Scientist: The surface this binder covers combines a largely nonpolar helix face with an exposed strand edge and the residues around it. The target is a response regulator receiver protein from Cyanobacteriota, possibly just one domain of it.

Target: METPENERLVLVIDDQPDHLQIIKRVLAESTVPCQVVAIPSSHQAIEFLHHRGDYCQASRPDLILLDAHLADGDSQTVLLEVKTDNSLRRIPTIILSPTSDQESVISSYQLQCNSYVVEPHDLINLTDVIRVIESFWLNIVTLPSE

Starting binder, a 70-residue minibinder: SREEIERRLREVERAFGGRDREALSALRRAVERGNLEAIRVSLAHLKYVAYPPAQPAVAEFRALIERAMQ

Predicted complex (target, then binder):
């Protein structure tokens, strides 16, 4: 039997290798077949989402995990791009951030993020958070089709 | 009791004030179906949401569900 059909595609926009390793491991353990595409920059993520350049054959993600602290500092541009495009705005977009300061949370919800989730500094607790995200968004929520 | 579960659901819905719409809709559906495990998973997600004003309501509902599952 070939690999399972691609039922879910999770786009992870995060430039921290330790976080990516954990996210990939947790999602590989999921009972829902999923593929993970990891992109470390806001610019490359926008290219991926619009199927540009090297990403012209990319599939549409079912879920976006967006780190609030990308090195290029532009995670809110990604969120804005997703939520203002009619073809992308229905993709659930979860912000992961180590901070819950009021201004950052308010601005992300004003840009229509689907959830703003605490990202623990230690990797054990990060694993737990990612497992909860996987259980809820891949198993409980009926993800919208386009 | 079912009435107490529905009261806690309404408290959580009010505290989120329209935020996390997908999570709250899933929580309501889980309550309507009496699916304690789906309620537990939905509340576990809401626990990690970085919106402090709603967390007391989430914690009370989680405590109720933990007791119901014993």
């Amino acid at each position: 039997m070939e690999t399972p059909e691609n039922e879910r595609l999770v786009l992870v926009i995060d430039d921290q290798p330790d976080h990516l390793q954990i996210i990939k491991r947790v999602l590989a353990e999921s009972t829902v077949p999923c593929q993970v595409v990891a992109i470390p920059s806001s610019h490359q993520a926008i290219e991926f989402l619009h199927h540009r350049g090297d990403y012209c054959q990319a599939s549409r993600p079912d879920l976006i995990l967006l780190d609030a602290h990308l090195a290029d500092g532009d995670s809110q541009t990604v969120l804005l791009e997703v939520k203002t495009d009619n073809s992308l705005r229905r993709i659930p977009t979860i912000i992961l951030s180590p901070t819950s300061d009021q201004e950052s949370v308010i601005s992300s919800y004003q840009l229509q993020c689907n959830s703003y989730v605490v990202e623990p500094h230690d990797l054990i607790n990060l694993t737990d958070v990612i497992r909860v995200i996987e259980s809820f968004w891949l198993n409980i929520v009926t993800l919208p089709s386009e | 009791s079912r009435e107490e579960i529905e009261r806690r659901l309404r408290e959580v819905e009010r505290a989120f004030g329209g935020r996390d719409r997908e999570a709250l809709s899933a929580l309501r559906r889980a309550v309507e179906r009496g699916n304690l495990e789906a309620i537990r998973v939905s509340l576990a997600h809401l626990k990690y949401v970085a919106y402090p004003p709603a967390q007391p309501a989430v914690a009370e509902f989680r405590a109720l569900i933990e007791r119901a599952m014993q």

How do they meet?

Colleague: The binder's second and third helices lie against target F136 and its neighbours, while its backbone pairs with the strand at Y116 and V118. A binder loop reaches Y109. All structures and binding effects here, however plausible, are computed rather than measured.

Scientist: The first trial is D20E. Binder D20, in that loop, packs and hydrogen-bonds with target Y109 and S115. Is complex formation favoured or disfavoured?

Colleague: Favoured, in the prediction. Glutamate keeps those contacts and adds a hydrogen bond to the target backbone at Y116, probably because the extra methylene extends its reach. This becomes the working design.

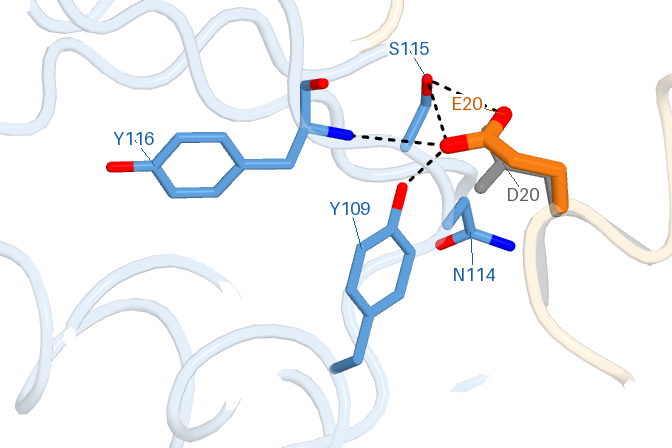
D20E beside target Y109, S115 and Y116, with the old side chain gray, the new one orange and target residues blue. These views use one predicted model apiece and draw its polar contacts as dashes; only those that persist from model to model count as bonds in the text.

Scientist: Binder S25, in helix 2, has no steady target contact. Is S25A predicted to strengthen or weaken binding?

Colleague: Neither; predicted binding stays about the same. Alanine makes no steady contact either, so the interface presumably has little to gain or lose. Serine stays.

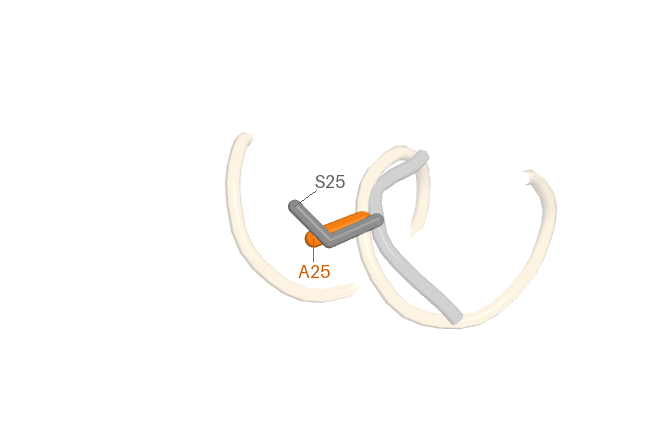
S25A, with no target residue near enough to draw.

Scientist: Binder V41, in helix 3, rests against target S135, F136 and I140. Does V41I leave affinity intact?

Colleague: Predicted affinity actually increases. Isoleucine touches the same residues, and its extra carbon may fill this mostly nonpolar patch more snugly. I41 joins the working design.

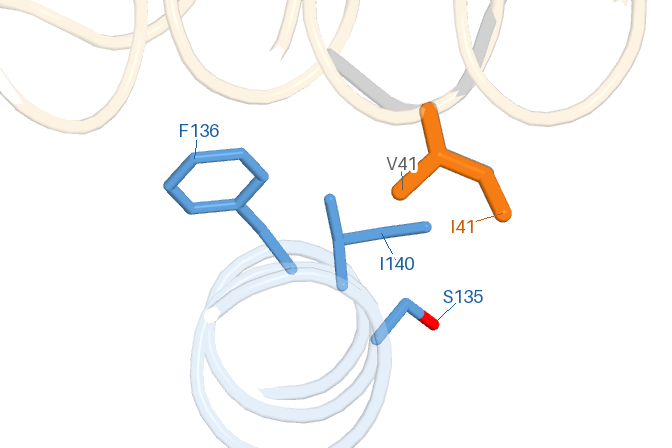
V41I against target S135, F136 and I140.

Scientist: In helix 3, binder S42 packs against target F136, while loop residue V49 only grazes Y109 and S115 through V117. Would you keep S42W/V49L or drop it?

Colleague: Drop it; predicted binding suffers badly, and no reliable bound arrangement emerges. Tryptophan may be too bulky beside F136, but leucine could also crowd the strand, so neither can be singled out.

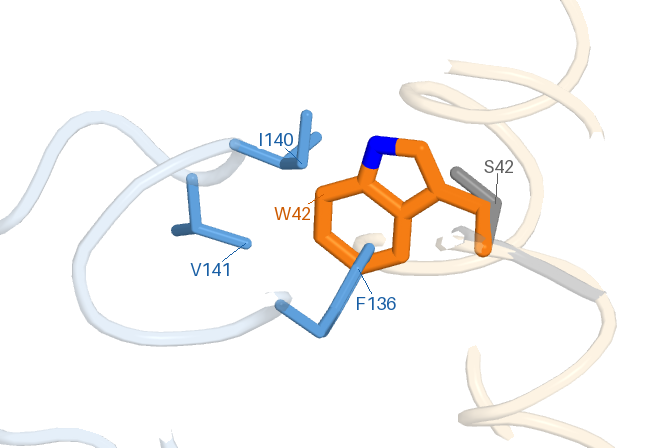
S42W overlaid on the earlier pose, near target F136, I140 and V141.

Scientist: Binder Y48, in helix 3, lies against target V129 and V132 and shares a backbone hydrogen bond with V118. Loop residue Y51 brushes V105. Following Y48I/Y51L, how does the binder compare with the working design?

Colleague: It is predicted to bind far worse, with no convincing placement. Both replacements are hydrophobic, so ring shape or the hydroxyls may matter, though which tyrosine is missed is unclear.

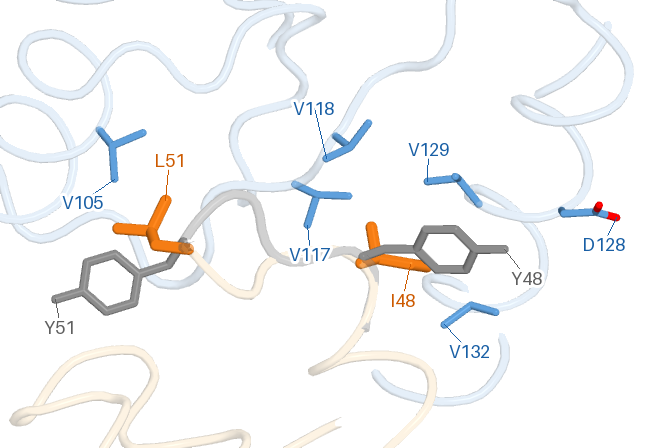
Y48I/Y51L overlaid on the earlier pose, near target V105, V118, V129 and V132.

Scientist: Binder A23, in helix 2, touches target F136. Does A23E favour or disfavour the complex?

Colleague: It strongly disfavours it in the model. Glutamate still touches F136 and hydrogen-bonds to S115. Binder R21, R33 and H45 also gain contacts with target Y109, S145 and V132, respectively. But binder R19 and E20 both lose Y109. Fitting a larger, charged side chain here seems to disturb the loop's hold on that tyrosine.

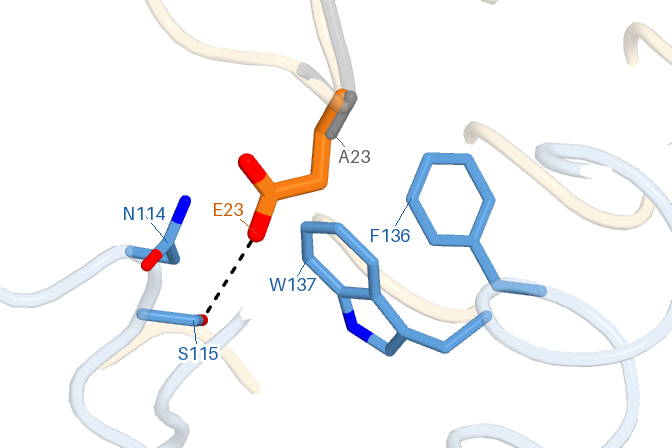
A23E among target N114, S115, F136 and W137.

Scientist: Binder loop residue A50 packs against target S100 and Y116, pairing backbones with the latter, and Y51 lightly touches V105. Should A50F/Y51A strengthen or weaken binding?

Colleague: It is predicted to weaken it greatly, leaving the binder's position uncertain. Phenylalanine might obstruct the backbone pairing, although losing the tyrosine could contribute too.

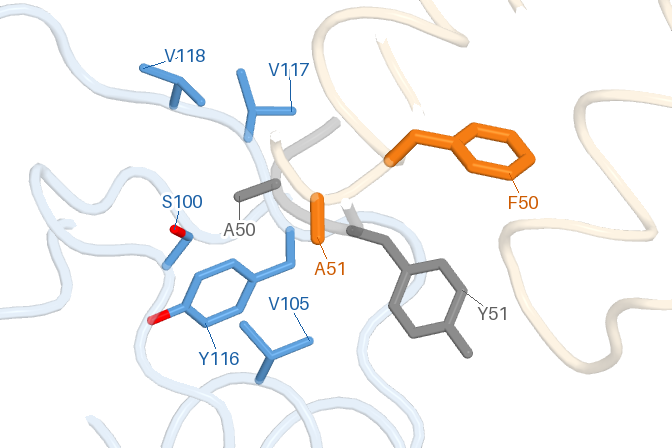
A50F/Y51A overlaid on the earlier pose, near target S100, V105 and Y116.

Scientist: Binder E20 hydrogen-bonds to target Y109, S115 and the Y116 backbone. Is affinity intact after E20S?

Colleague: No, predicted affinity drops sharply, and there is no dependable model of the complex. Serine can hydrogen-bond, but is probably too short to bridge those partners as a carboxylate does.

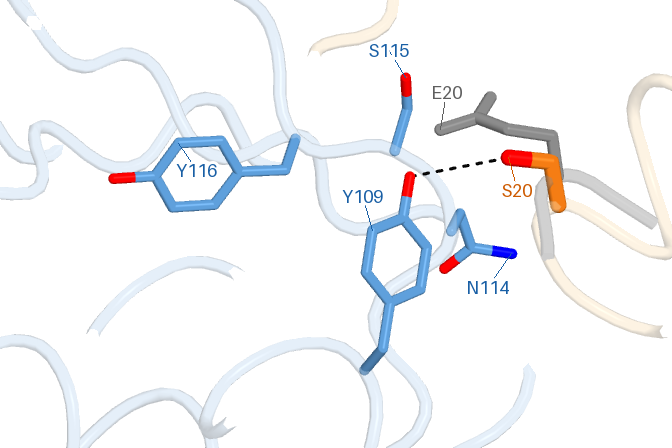
E20S near target Y109, S115 and Y116.

Scientist: Binder E22, in helix 2, hydrogen-bonds to target N114 and packs against it and W137. Y48 covers V129 and V132. Keep or drop E22Q/Y48H?

Colleague: Drop it; modelled binding is much poorer, without a settled docking position. Histidine is smaller and more polar than tyrosine and may cover the valines poorly, but the charge lost from binder position 22 confounds that reading.

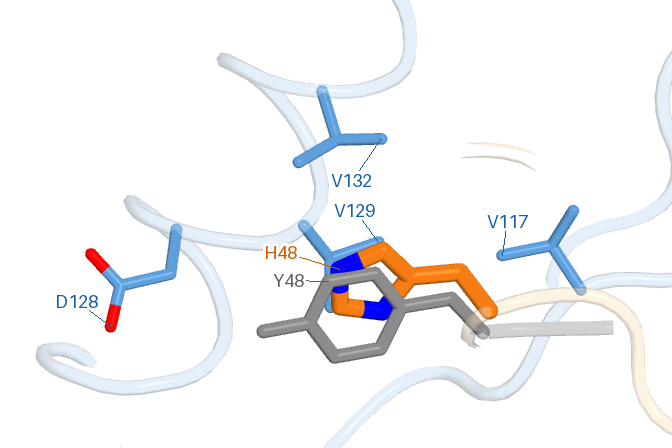
Y48H overlaid on the earlier pose, near target D128, V129 and V132.

Scientist: Binder R21, in helix 2, barely reaches target Q112, and E22 contacts N114 and W137. How does R21P/E22M compare with the working design?

Colleague: Predicted binding is far worse, and the binder cannot be placed reliably. Proline restricts the backbone and could distort the loop holding E20, while methionine gives up a side-chain hydrogen bond. This trial cannot separate the two.

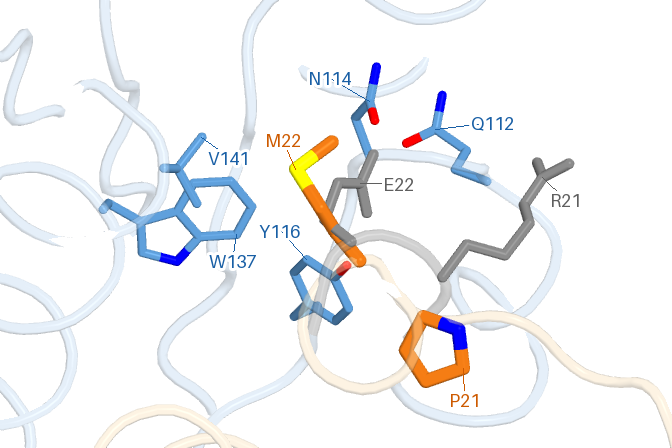
R21P/E22M near target Q112, N114 and W137.

Scientist: Take Y48D alone, replacing the binder ring that lies on target V129 and V132. Is complex formation favoured?

Colleague: It is heavily disfavoured in the prediction, with no trustworthy bound structure. Aspartate likely leaves the valines uncovered and brings negative charge close to target D128.

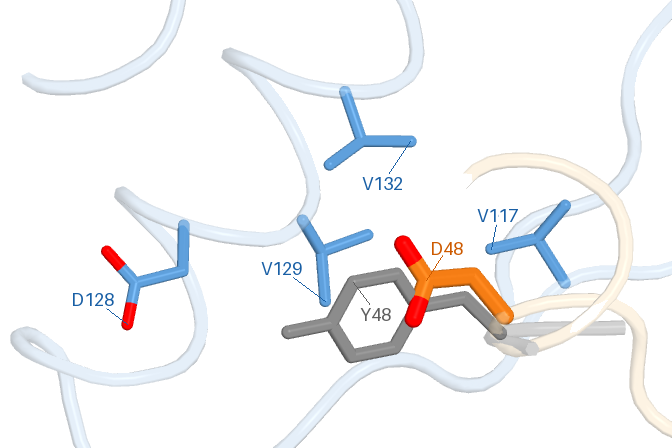
Y48D overlaid on the earlier pose, near target D128, V129 and V132.

Scientist: Y48K puts the opposite charge over those same target valines. Stronger or weaker binding?

Colleague: Predicted to be much weaker, again without a clear bound arrangement. Since both charges fare badly, repulsion from D128 cannot be the whole explanation. Losing the ring's broad packing surface fits all the variants so far at this position.

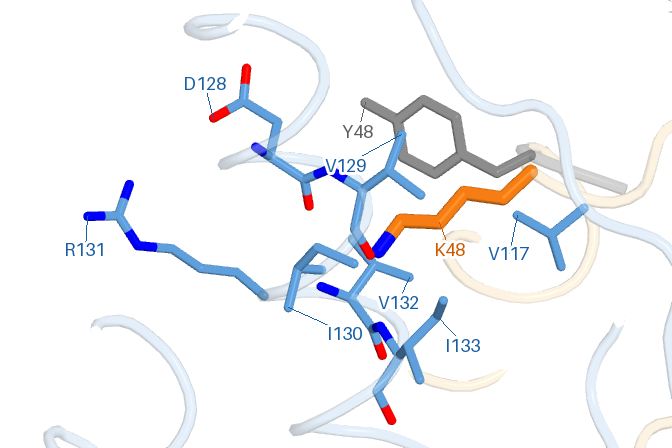
Y48K overlaid on the earlier pose, near target D128, V129 and V132.

Scientist: E20A removes the binder carboxylate linking target Y109, S115 and Y116. Does affinity survive?

Colleague: No, computed affinity falls steeply. Alanine only brushes Y109, and binder H45 loses its hydrogen bond to target S115 as well. The glutamate appears to support a polar network extending beyond its own contacts.

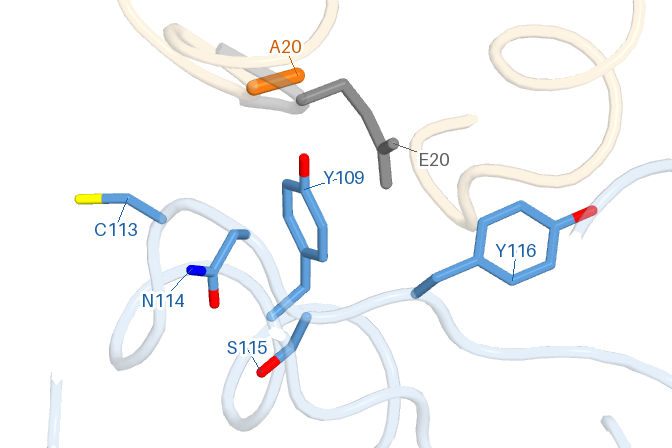
E20A near target Y109, S115 and Y116.

Scientist: Binder E22 contacts target N114 and W137, while E37, in helix 3, has no steady partner on the target. Would you keep E22M/E37R or drop it?

Colleague: Keep it; predicted binding improves, and both changes enter the working design. Methionine gives up N114 and packs against P92 and W137, nonpolar partners that plausibly suit it. R37 makes no steady contact, but the charge reversal could act indirectly, so the credit stays with the pair. Since methionine is tolerated here, proline becomes the likelier problem in R21P/E22M.

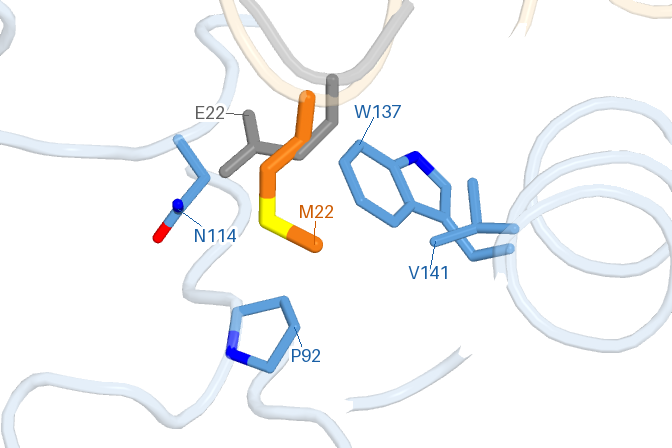
E22M near target P92, N114 and W137.

Scientist: Binder A50 sits against target S100 and pairs with the Y116 backbone. Following A50T, how does binding compare?

Colleague: It is predicted to be far worse than in the working design. Yet threonine keeps the old contacts, adds packing with V105 and V118, and hydrogen-bonds to the backbone of Y116 and V118. The contacts don't explain the loss; perhaps a branched side chain strains this loop.

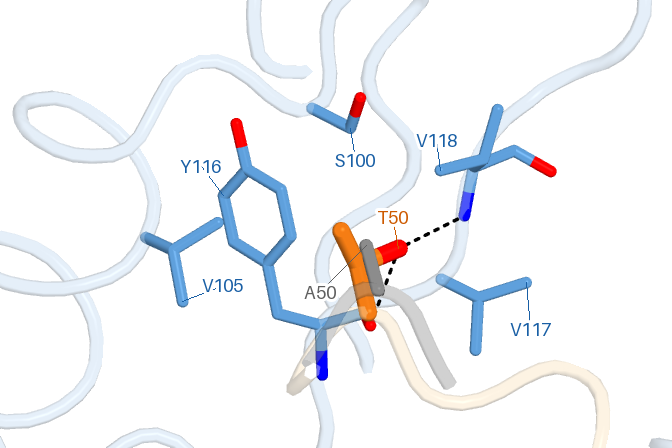
A50T among target S100, V105, Y116 and V118.

Scientist: A23R/A50L replaces two binder alanines, one against target F136, the other against S100 and Y116. Favoured or disfavoured?

Colleague: Strongly disfavoured in the calculation, which finds no credible placement. Either change could be responsible. Crowding would fit, since each position has already fared poorly with a single larger replacement.

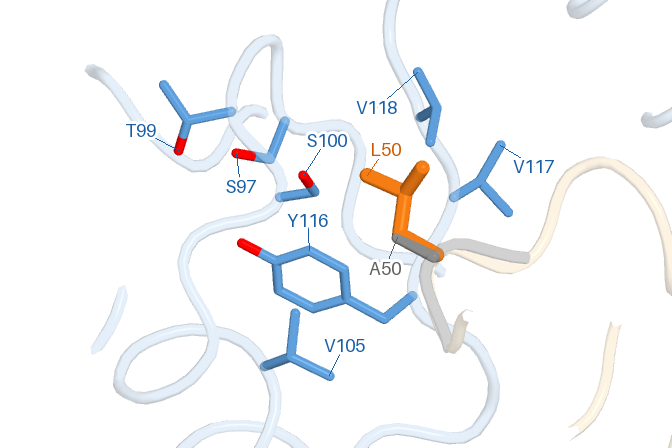
A50L overlaid on the earlier pose, near target S100, V105, Y116 and V118.

Scientist: Binder E20 bonds to target Y109, S115 and Y116, and A44, in helix 3, now just grazes V132. Does E20K/A44G strengthen or weaken binding?

Colleague: It is predicted to weaken it severely, leaving the complex poorly defined. Lysine cannot accept hydrogen bonds as glutamate does, and glycine may loosen the helix. Their separate effects are unknown.

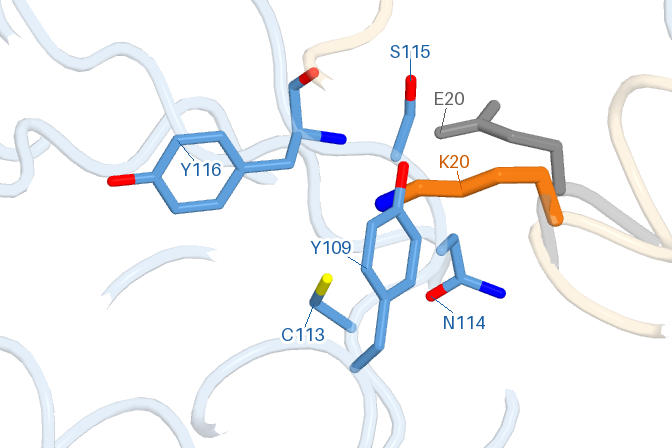
E20K overlaid on the earlier pose, near target Y109, S115 and Y116.

Scientist: E20F puts a ring where the binder's glutamate packs and hydrogen-bonds with target Y109 and S115. Is affinity left intact?

Colleague: No, predicted affinity drops a long way. Phenylalanine packs against Y109, N114 and S115, and binder M22 gains V141, but the glutamate's hydrogen bonds are gone. Binder R19 also loses Y109, and Y48 loses its backbone bond to V118. Packing apparently cannot replace the polar anchor. The working design stands.

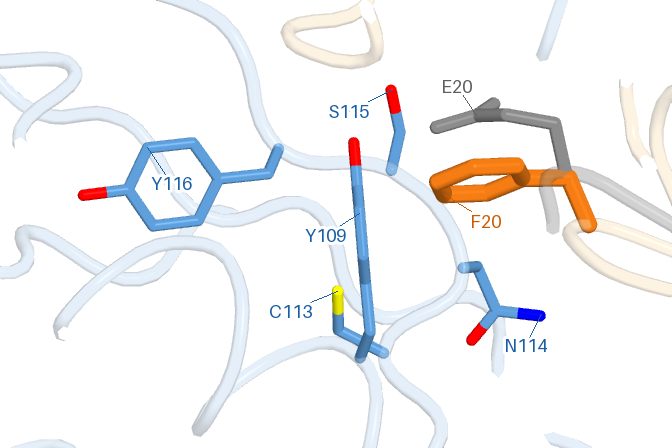
E20F against target Y109, N114 and S115.

Scientist: Which design is best overall?

Colleague: The one carrying D20E/E22M/E37R/V41I. It is predicted to bind far better than the start, with a confidently modelled interface.

Final binder: SREEIERRLREVERAFGGRERMALSALRRAVERGNLRAIRISLAHLKYVAYPPAQPAVAEFRALIERAMQ

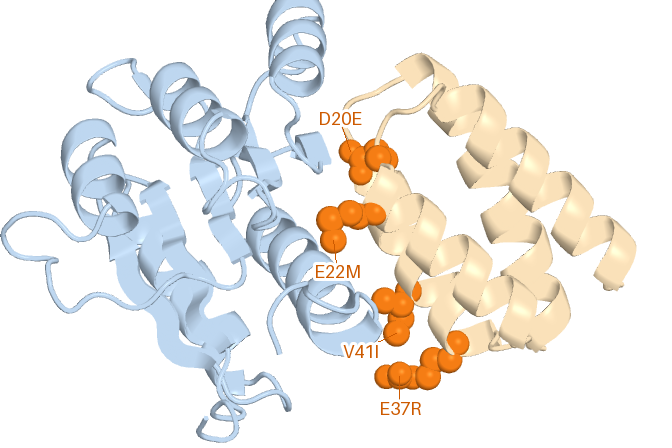
The final complex, with the target pale blue, the binder pale orange and side chains differing from the start as orange spheres.

Scientist: So what does this target want from a binder?

Colleague: The predictions favour a carboxylate at binder position 20, preferably glutamate, reaching target Y109, S115 and the Y116 backbone, with binder R19 also resting on Y109. Along the target helix, they favour nonpolar cover: isoleucine at binder position 41 against F136 and I140, and tyrosine at 48 over V129 and V132. Methionine at 22 fits against P92 and W137, though its gain appears only together with R37.

The best model also keeps small binder residues, A23, A26 and S42, around target F136, with binder H45 packing on F136 and W137 and bonding to S115. Binder Y48 and A50 pair their backbones with target V118 and Y116. The predictions argue against losing the carboxylate at binder position 20, putting charge at 48, or enlarging 23 or 50, even when doing so adds contacts. Bulk at 42 and proline at 21 are suspect too, but only on the evidence of paired changes.